The first residue of the bacterial addiction module toxin RelE is a methionine, and the nanobody considered here gathers both framework and CDR2 residues around it. The rest of the site lies mostly on helices, where aromatic and charged side chains are neighbours.

Target sequence: MRPERPLLWVASSKRDYREFPSRVQDGFGFELYLAQTGQHPPSAKPLRGFGSGTLELVEDFDGDTYRTVYTVRFGEAIYVLHAFKKKSKRGIKTPQSDIDLIRRRLRDAEQDHAQRFKKESKR

Starting nanobody: QLQLVESGGGLVQAGGSMRLSCAASRNFFYYIIGWHRQAPGKQRELVAKIIRGSPDYADSVKGRFTISRDNTKNTVYLQMNSLKVEDTAVYYCAAWRPGETPVYWGQGTQVTVSS

This is the structural model for those sequences.
């Protein structure tokens, strides 16, 4: 079997994801599975301003656009940073509040990774 | 509820081939479908799985087993070639969502490989 990196959810990201329509959850679930196995999810693209290791998935459903942002930067795990619905009242631009949240949660993921995977290697 | 029914098991000589089917009661497009096997006195092991068009295999069956799906028939197949006596087991199909453990199970179908 292909190795599957664990899927770790930062803060409320899993709860927010679980509030999506079930078909959106299933679509993202498949793409996150591809990411866990080292494959490229079809909708994945780098999130602008976050380097190549932080990616955004996109799912359109019933007139709404849903986004899930994850990072593979830390190697041992995939961290899901943010899951949100985007109504395009202001064009295609991601709201600054979502960008700020993703940036904060990326720092949280870095700290969790250090505690979860690198803390054991110090001993 | 998703119901799964296996068929196609039986007796086959070592080196032979057999195809198992797992028929689902409804569309399974969003599920991982996996074939597990359990030999007497051993733990159940996953040997092949598929989600959409993405198959994966246990090392013990790579190159001999092929998992495939037919969405128009809501059916997953396991083509087993170059069968060995150690492939003798009850084969179960199961379904689950990514990141979870199997939730739906079939009744099982016996595969017996004779030397």
């Amino acid at each position: 079997m292909r190795p599957e990196r664990p899927l770790l959810w930062v803060a409320s990201s899993k709860r927010d994801y679980r509030e999506f329509p079930s078909r959106v959850q299933d679509g993202f679930g498949f793409e996150l599975y591809l990411a866990q196995t080292g494959q490229h999810p079809p909708s994945a693209k780098p999130l602008r301003g976050f380097g190549s290791g932080t990616l955004e998935l996109v799912e359109d459903f019933d007139g709404d656009t849903y986004r899930t942002v994850y990072t593979v930067r830390f190697g041992e795990a995939i961290y899901v940073l943010h899951a949100f619905k985007k109504k395009s009242k202001r064009g295609i631009k991601t709201p600054q509040s979502d960008i700020d949240l993703i940036r904060r949660r990326l720092r949280d993921a870095e700290q969790d990774h250090a505690q979860r995977f690198k803390k054991e290697s110090k001993r | 509820q998703l119901q799964l029914v296996e068929s196609g098991g039986g007796l086959v000589q070592a080196g032979g081939s057999m195809r198992l089917s797992c028929a689902a009661s409804r569309n399974f497009f969003y599920y991982i479908i996996g074939w597990h096997r359990q030999a007497p006195g051993k733990q159940r092991e996953l040997v092949a799985k598929i989600i959409r068009g993405s198959p994966d295999y246990a090392d013990s069956v790579k190159g001999r087993f092929t998992i495939s799906r037919d969405n128009t028939k809501n059916t997953v197949y396991l083509q087993m070639n170059s069968l060995k006596v150690e492939d003798t087991a009850v084969y179960y199909c199961a379904a689950w969502r990514p990141g979870e453990t199997p939730v739906y199970w079939g009744q099982g179908t016996q595969v017996t490989v004779s030397s």

All structures and changes in binding come from prediction, not measurement. Residues are numbered sequentially along each chain, not by an antibody scheme. Each mutant is made from and compared with the best design so far, initially the starting nanobody.

## Mutant 1: P98D

What does P98D do in CDR3?

Predicted affinity falls sharply. The binder's Pro98 rests against the target's Gly29 and Tyr33, whereas the mutant cannot be placed reliably. Aspartate probably suits this spot poorly because it brings a charge to an uncharged helix surface and removes the ring that stiffens the loop.

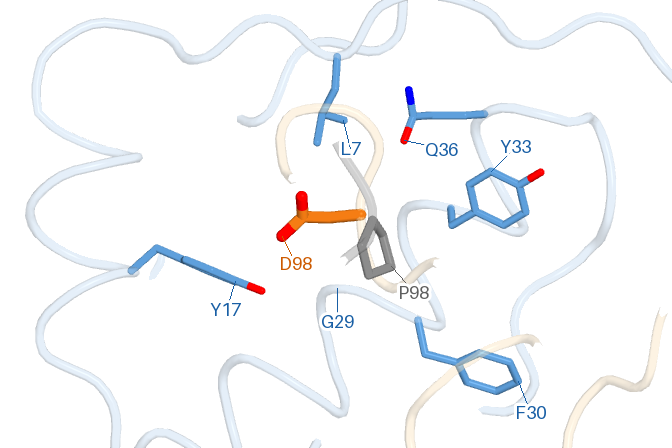
P98D, with the old side chain in gray, the new one in orange, and target residues including Gly29 and Tyr33 in blue. Each close-up shows one of several predicted models, with close polar atoms joined by dashes; only those that persist from model to model count as bonds in the text.

## Mutant 2: Y30F and E100T

How does the nanobody fare with Y30F in CDR1 and E100T in CDR3?

The pair is predicted to weaken binding. The binder's Tyr30 lies against the target's Asp26, and its Glu100 forms a salt bridge with the target's Arg18. Phenylalanine lacks the hydroxyl and threonine lacks the charge. Either loss could matter, and there is no dependable pose to consult.

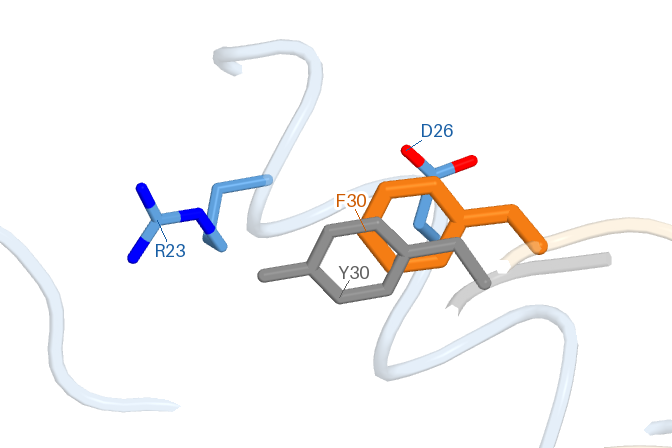
Y30F beside the target's Arg23 and Asp26.

## Mutant 3: R52K and R97E

What follows from combining R52K in CDR2 with R97E in CDR3?

The predicted effect is negative. The binder's Arg52 leans on the target's Phe30, while its Arg97 pairs with the target's Asp26. The new contacts are uncertain. Glutamate would turn an attraction to Asp26 into repulsion, a plausible cause, although the lysine may share the blame.

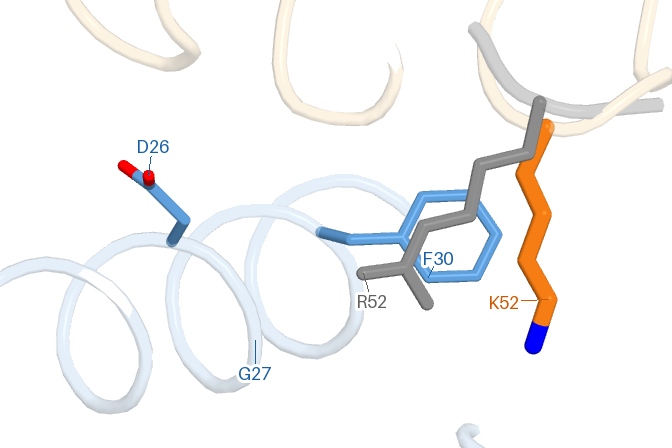
R52K, overlaid on the earlier design's pose, near the target's Asp26, Gly27 and Phe30.

## Mutant 4: D56E

What happens when D56E lengthens a CDR2 side chain by one carbon?

Predicted affinity drops steeply. The binder's Asp56 fits against the target's Met1 and Arg2 and hydrogen bonds to the Arg2 backbone. Glutamate keeps the charge yet yields no trustworthy pose, which suggests that the reach of the carboxylate matters.

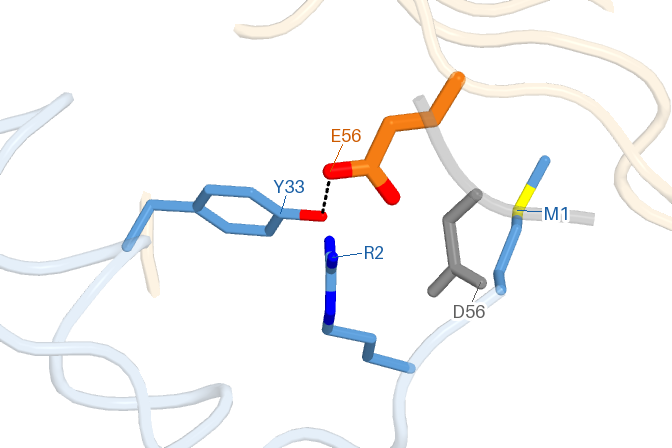
D56E with the target's Met1, Arg2 and Tyr33.

## Mutant 5: I51L and R52L

How do the adjacent CDR2 mutations I51L and R52L affect the design?

They are predicted to weaken binding greatly. Both original residues touch the target's Phe30, and the isoleucine also meets its Tyr33. The leucines reshape the surface facing these rings and remove a positive charge, but with the mutant's placement unresolved, neither can be singled out.

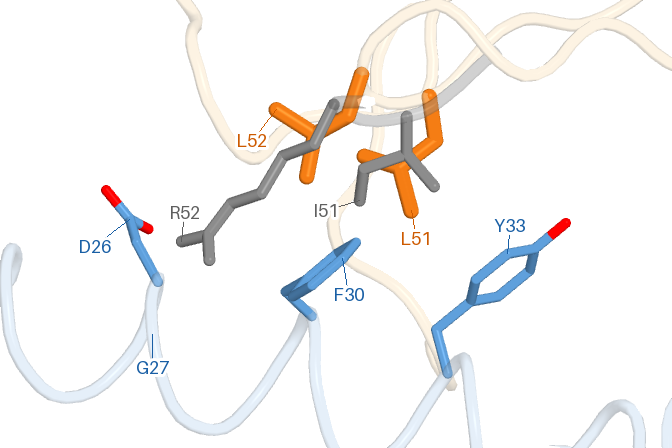
I51L and R52L by the target's Phe30 and Tyr33.

## Mutant 6: A58Y

What comes of A58Y, further along CDR2?

Predicted affinity falls. The binder's Ala58 only grazes the target's Met1. A tyrosine ring might crowd that end of the target chain, but so faint a contact and an uncertain mutant pose leave the cause open.

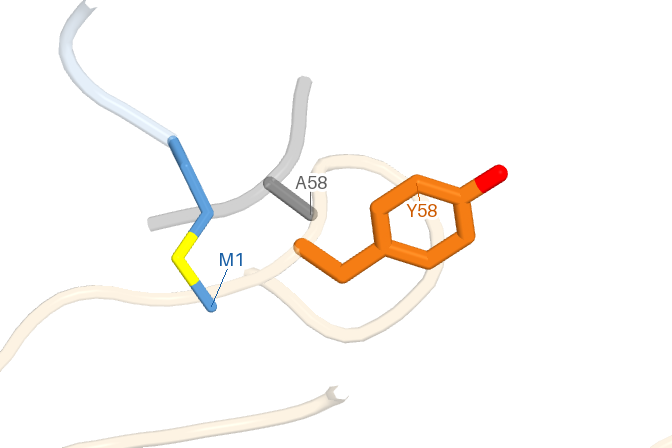
A58Y next to the target's Met1.

## Mutant 7: R52Y

What is the effect of R52Y in CDR2?

The predicted effect is strongly negative. Tyrosine could in principle stack on the target's Phe30, where the binder's Arg52 rests, but no convincing complex emerges. Arginine's flexible chain and flat, positively charged tip may fit beside that ring in a way that tyrosine cannot copy.

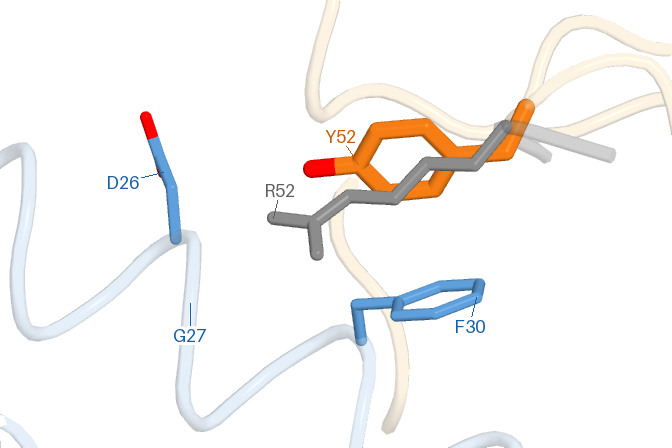
R52Y near the target's Asp26, Gly27 and Phe30.

## Mutant 8: D56L

How does the design respond to D56L in CDR2?

Binding is predicted to weaken severely, and the mutant has no well-defined pose. Leucine branches much as aspartate does, but its side chain cannot hydrogen bond to the backbone of the target's Arg2. Together with D56E, this suggests a need for both short reach and polarity.

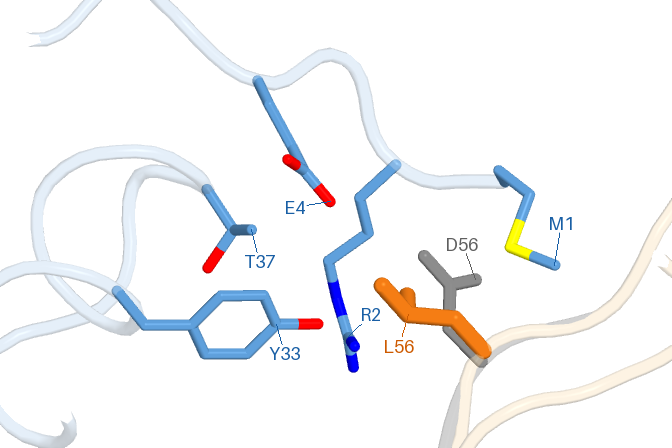
D56L, superimposed on the earlier design's pose, among the target's Met1, Arg2, Glu4 and Tyr33.

## Mutant 9: R52F

Where does R52F leave the design?

Predicted affinity falls a long way. Nothing reliable can be said about how the new ring meets the target's Phe30. Since phenylalanine fares like tyrosine, the hydroxyl is unlikely to explain R52Y: both mutants trade arginine for a rigid, neutral ring.

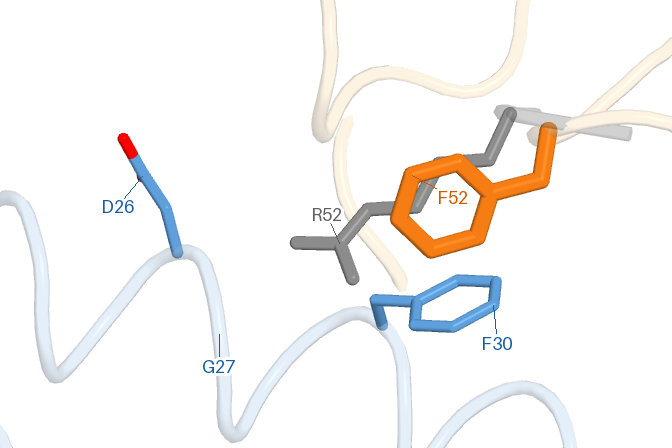
R52F alongside the target's Asp26, Gly27 and Phe30.

## Mutant 10: Y57R

What does Y57R change in CDR2?

It has a large negative predicted effect. The binder's Tyr57 and the target's Met1 share a hydrogen bond between their backbones, which arginine could also make, so that contact does not explain the result. The mutant's pose is uncertain, and the tyrosine may help hold this stretch of the nanobody in shape.

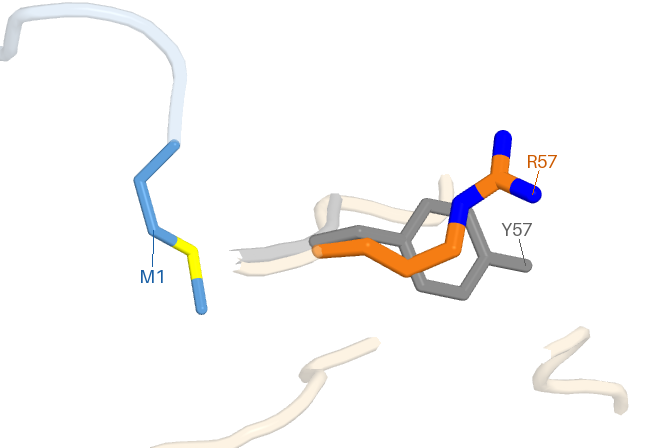
Y57R, placed on the earlier design's pose, beside the target's Met1.

## Mutant 11: R97K and G99L

What happens when CDR3 takes both R97K and G99L?

Predicted affinity rises, and this mutant becomes the best design so far. The binder's Lys97 keeps the salt bridge to the target's Asp26 and also presses against it. Where the binder's Gly99 has no lasting contact, Leu99 nestles among the target's Leu7, Trp9, Tyr17 and Gly29, and its backbone hydrogen bonds to the target's Arg18. Covering that hydrophobic patch is a likely benefit, though neither mutation is tested alone.

The pose also shifts. The binder's Tyr30 reaches the target's Gly27, and its Lys49 exchanges packing against the target's Tyr33 for a hydrogen bond. The binder's Glu100 loses its salt bridge to Arg18 and ends up near the similarly charged Asp26.

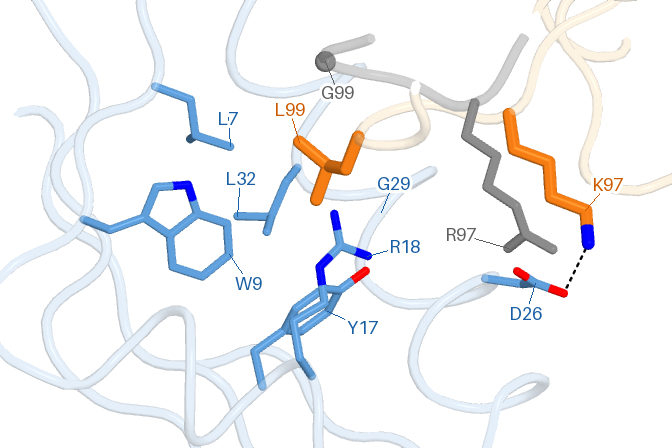
G99L and R97K with target residues including Leu7, Trp9, Tyr17, Arg18 and Asp26.

## Mutant 12: R52F and L99F

How do R52F in CDR2 and L99F in CDR3 perform together?

They are predicted to weaken binding. The binder's Phe52 still touches the target's Phe30. Its Phe99 keeps most of the leucine's contacts but trades the target's Tyr17 for Leu32. R52F is unfavorable alone in the starting design and could account for the decline, so the part played by L99F is unclear.

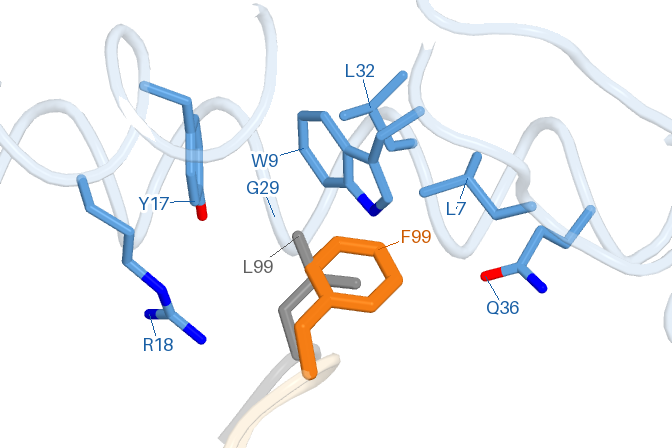
L99F amid the target's Leu7, Trp9, Tyr17, Gly29 and Leu32.

## Mutant 13: I51L

What does I51L do by itself?

Predicted affinity plunges. The binder's Ile51 sits against the target's Phe30 and Tyr33, and the leucine version finds no secure placement. The two side chains match in size and are both hydrophobic, so the position of the branch probably matters, either for fitting the rings or for shaping CDR2.

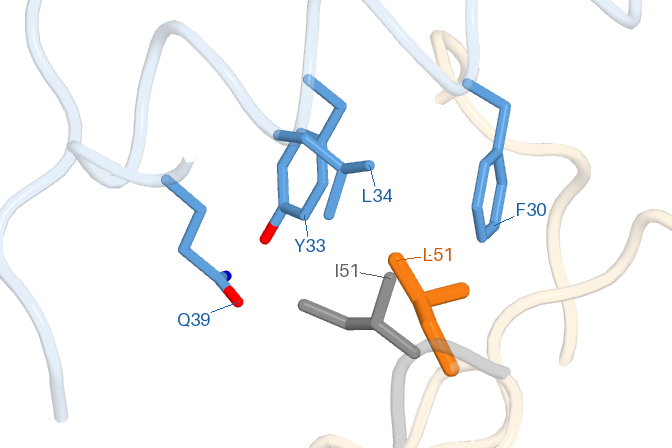
I51L, overlaid on the earlier design's pose, near the target's Phe30, Tyr33 and Leu34.

## Mutant 14: Y30N

What results from Y30N in CDR1?

The predicted effect is positive, and Y30N joins R97K and G99L in the best design so far. The binder's Tyr30 lies against the target's Asp26 and Gly27. Asparagine gives up the Gly27 contact but stays against Asp26 and hydrogen bonds to it. A compact amide appears to be a better partner for this acidic residue than a bulky ring.

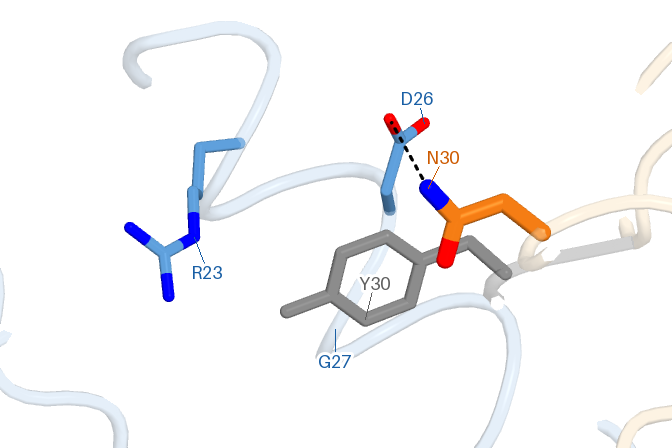
Y30N beside the target's Arg23, Asp26 and Gly27.

## Mutant 15: I32V and D56G

What if I32V in CDR1 is paired with D56G in CDR2?

Binding is predicted to weaken greatly. The binder's Ile32 touches the target's Tyr33, whereas valine makes no stable contact. In the best design so far, the binder's Asp56 has a salt bridge to the target's Arg2 as well as its hydrogen bond. Glycine loses both and merely brushes the target's Met1.

The nanobody shifts, moving its Glu100 away from the target's Asp26 and breaking the backbone hydrogen bonds from its Pro55 and Leu99 to the target's Arg2 and Arg18, respectively. Either shortened side chain could contribute.

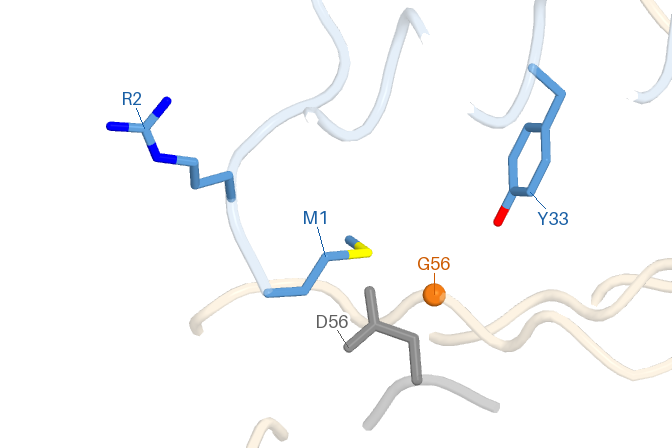
D56G with the target's Met1, Arg2 and Tyr33.

## Mutant 16: D56E and L99F

How does the combination of D56E in CDR2 and L99F in CDR3 fare?

Predicted affinity falls sharply. The binder's Glu56 still hydrogen bonds to the backbone of the target's Arg2, but loses the salt bridge and the contact with the target's Met1. The binder's Phe99 swaps the target's Tyr17 for Leu32 and lacks the hydrogen bond to Arg18. The binder's Pro55 also lets go of Arg2, and its Glu100 leaves the target's Asp26. D56E is the likelier cause given its result alone, although L99F may add to the cost.

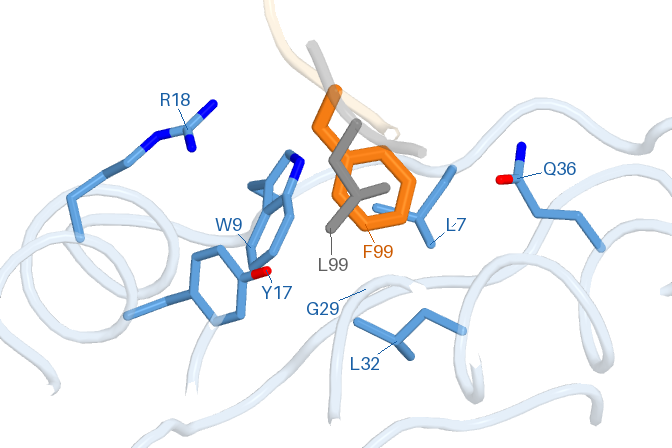
L99F near the target's Leu7, Trp9, Tyr17, Arg18 and Leu32.

## Mutant 17: S54Y

What is the consequence of S54Y in CDR2?

It is predicted to strengthen binding and is carried forward. The binder's Ser54 hydrogen bonds to the target's Gln39, while tyrosine instead settles against the target's Phe30 and Leu34. The target's Arg2 loses its hydrogen bond with the binder's Pro55 and its salt bridge with the binder's Asp56. Burying more hydrophobic surface seems to outweigh these polar losses.

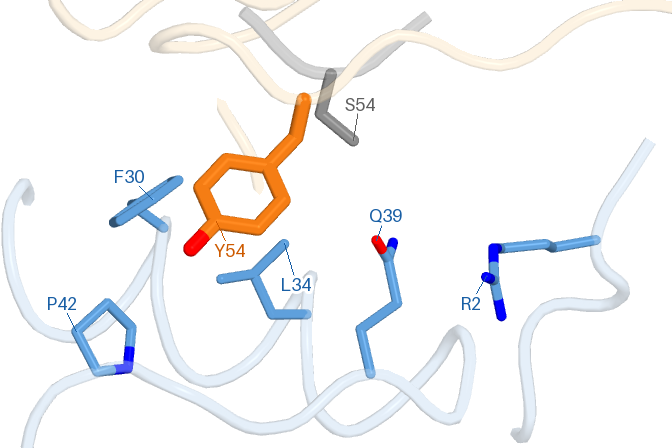
S54Y by the target's Phe30, Leu34 and Gln39.

## Mutant 18: R52G

What does R52G do in CDR2?

The predicted effect is strongly negative. Glycine scarcely reaches the target's Phe30, against which the arginine rests. The binder's Tyr54 gains a contact with the target's Gln39, but its Asn30 loses the hydrogen bond to the target's Asp26. Arginine may both cover Phe30 and steady the neighbouring contacts.

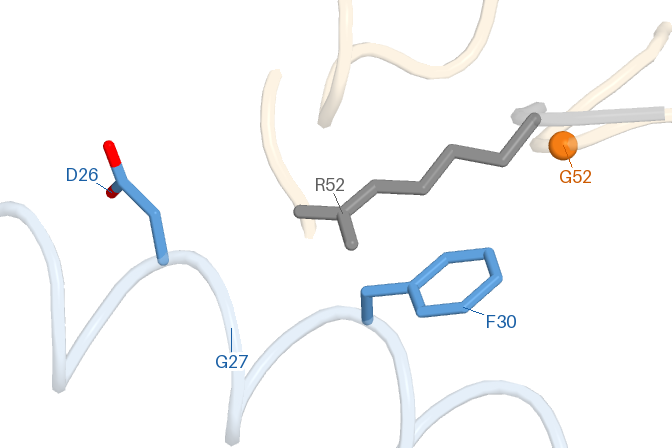
R52G near the target's Asp26, Gly27 and Phe30.

## What RelE asks of a binder

The best design overall is mutant 17, which carries Y30N, S54Y, R97K and G99L. Its predicted affinity is far above that of the starting nanobody, and its interface is modelled with confidence.

Final sequence: QLQLVESGGGLVQAGGSMRLSCAASRNFFNYIIGWHRQAPGKQRELVAKIIRGYPDYADSVKGRFTISRDNTKNTVYLQMNSLKVEDTAVYYCAAWKPLETPVYWGQGTQVTVSS

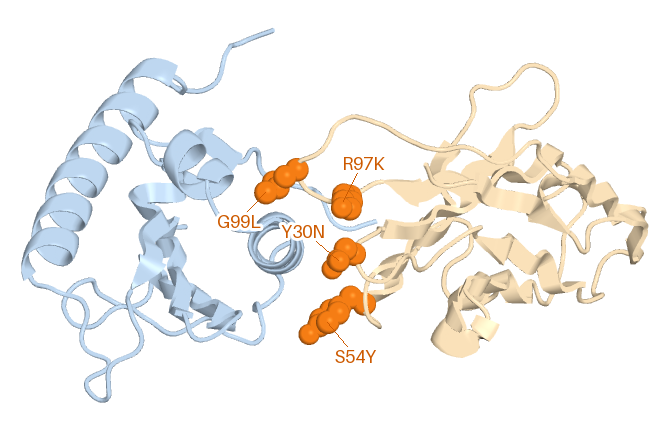
The whole final complex, with RelE in pale blue, the nanobody in pale orange, and the side chains changed by Y30N, S54Y, R97K and G99L as orange spheres.

The predictions favor close packing over the target's Gly29, Phe30, Tyr33 and Leu34, supplied by the binder's Ile32, Ile51, Arg52, Tyr54 and Pro98. At the target's N-terminus they favor a short, polar aspartate at binder position 56, accompanied by the binder's Leu46 and Tyr57 against Met1 and its Lys49 paired with the target's Glu4. Facing the target's Asp26, they favor a small hydrogen-bond donor at binder position 30 and a positive charge at 97. A hydrophobic leucine at binder position 99 covers the target's Leu7 and Tyr17, though its predicted benefit is seen only alongside R97K.

The predictions argue against replacing the binder's Arg52 with an aromatic residue or glycine, putting an acid at 98, placing arginine at 57, or adding a large ring at 58. They also discourage the seemingly conservative I51L and D56E, which suggests that at those positions side-chain shape matters as well as chemical class.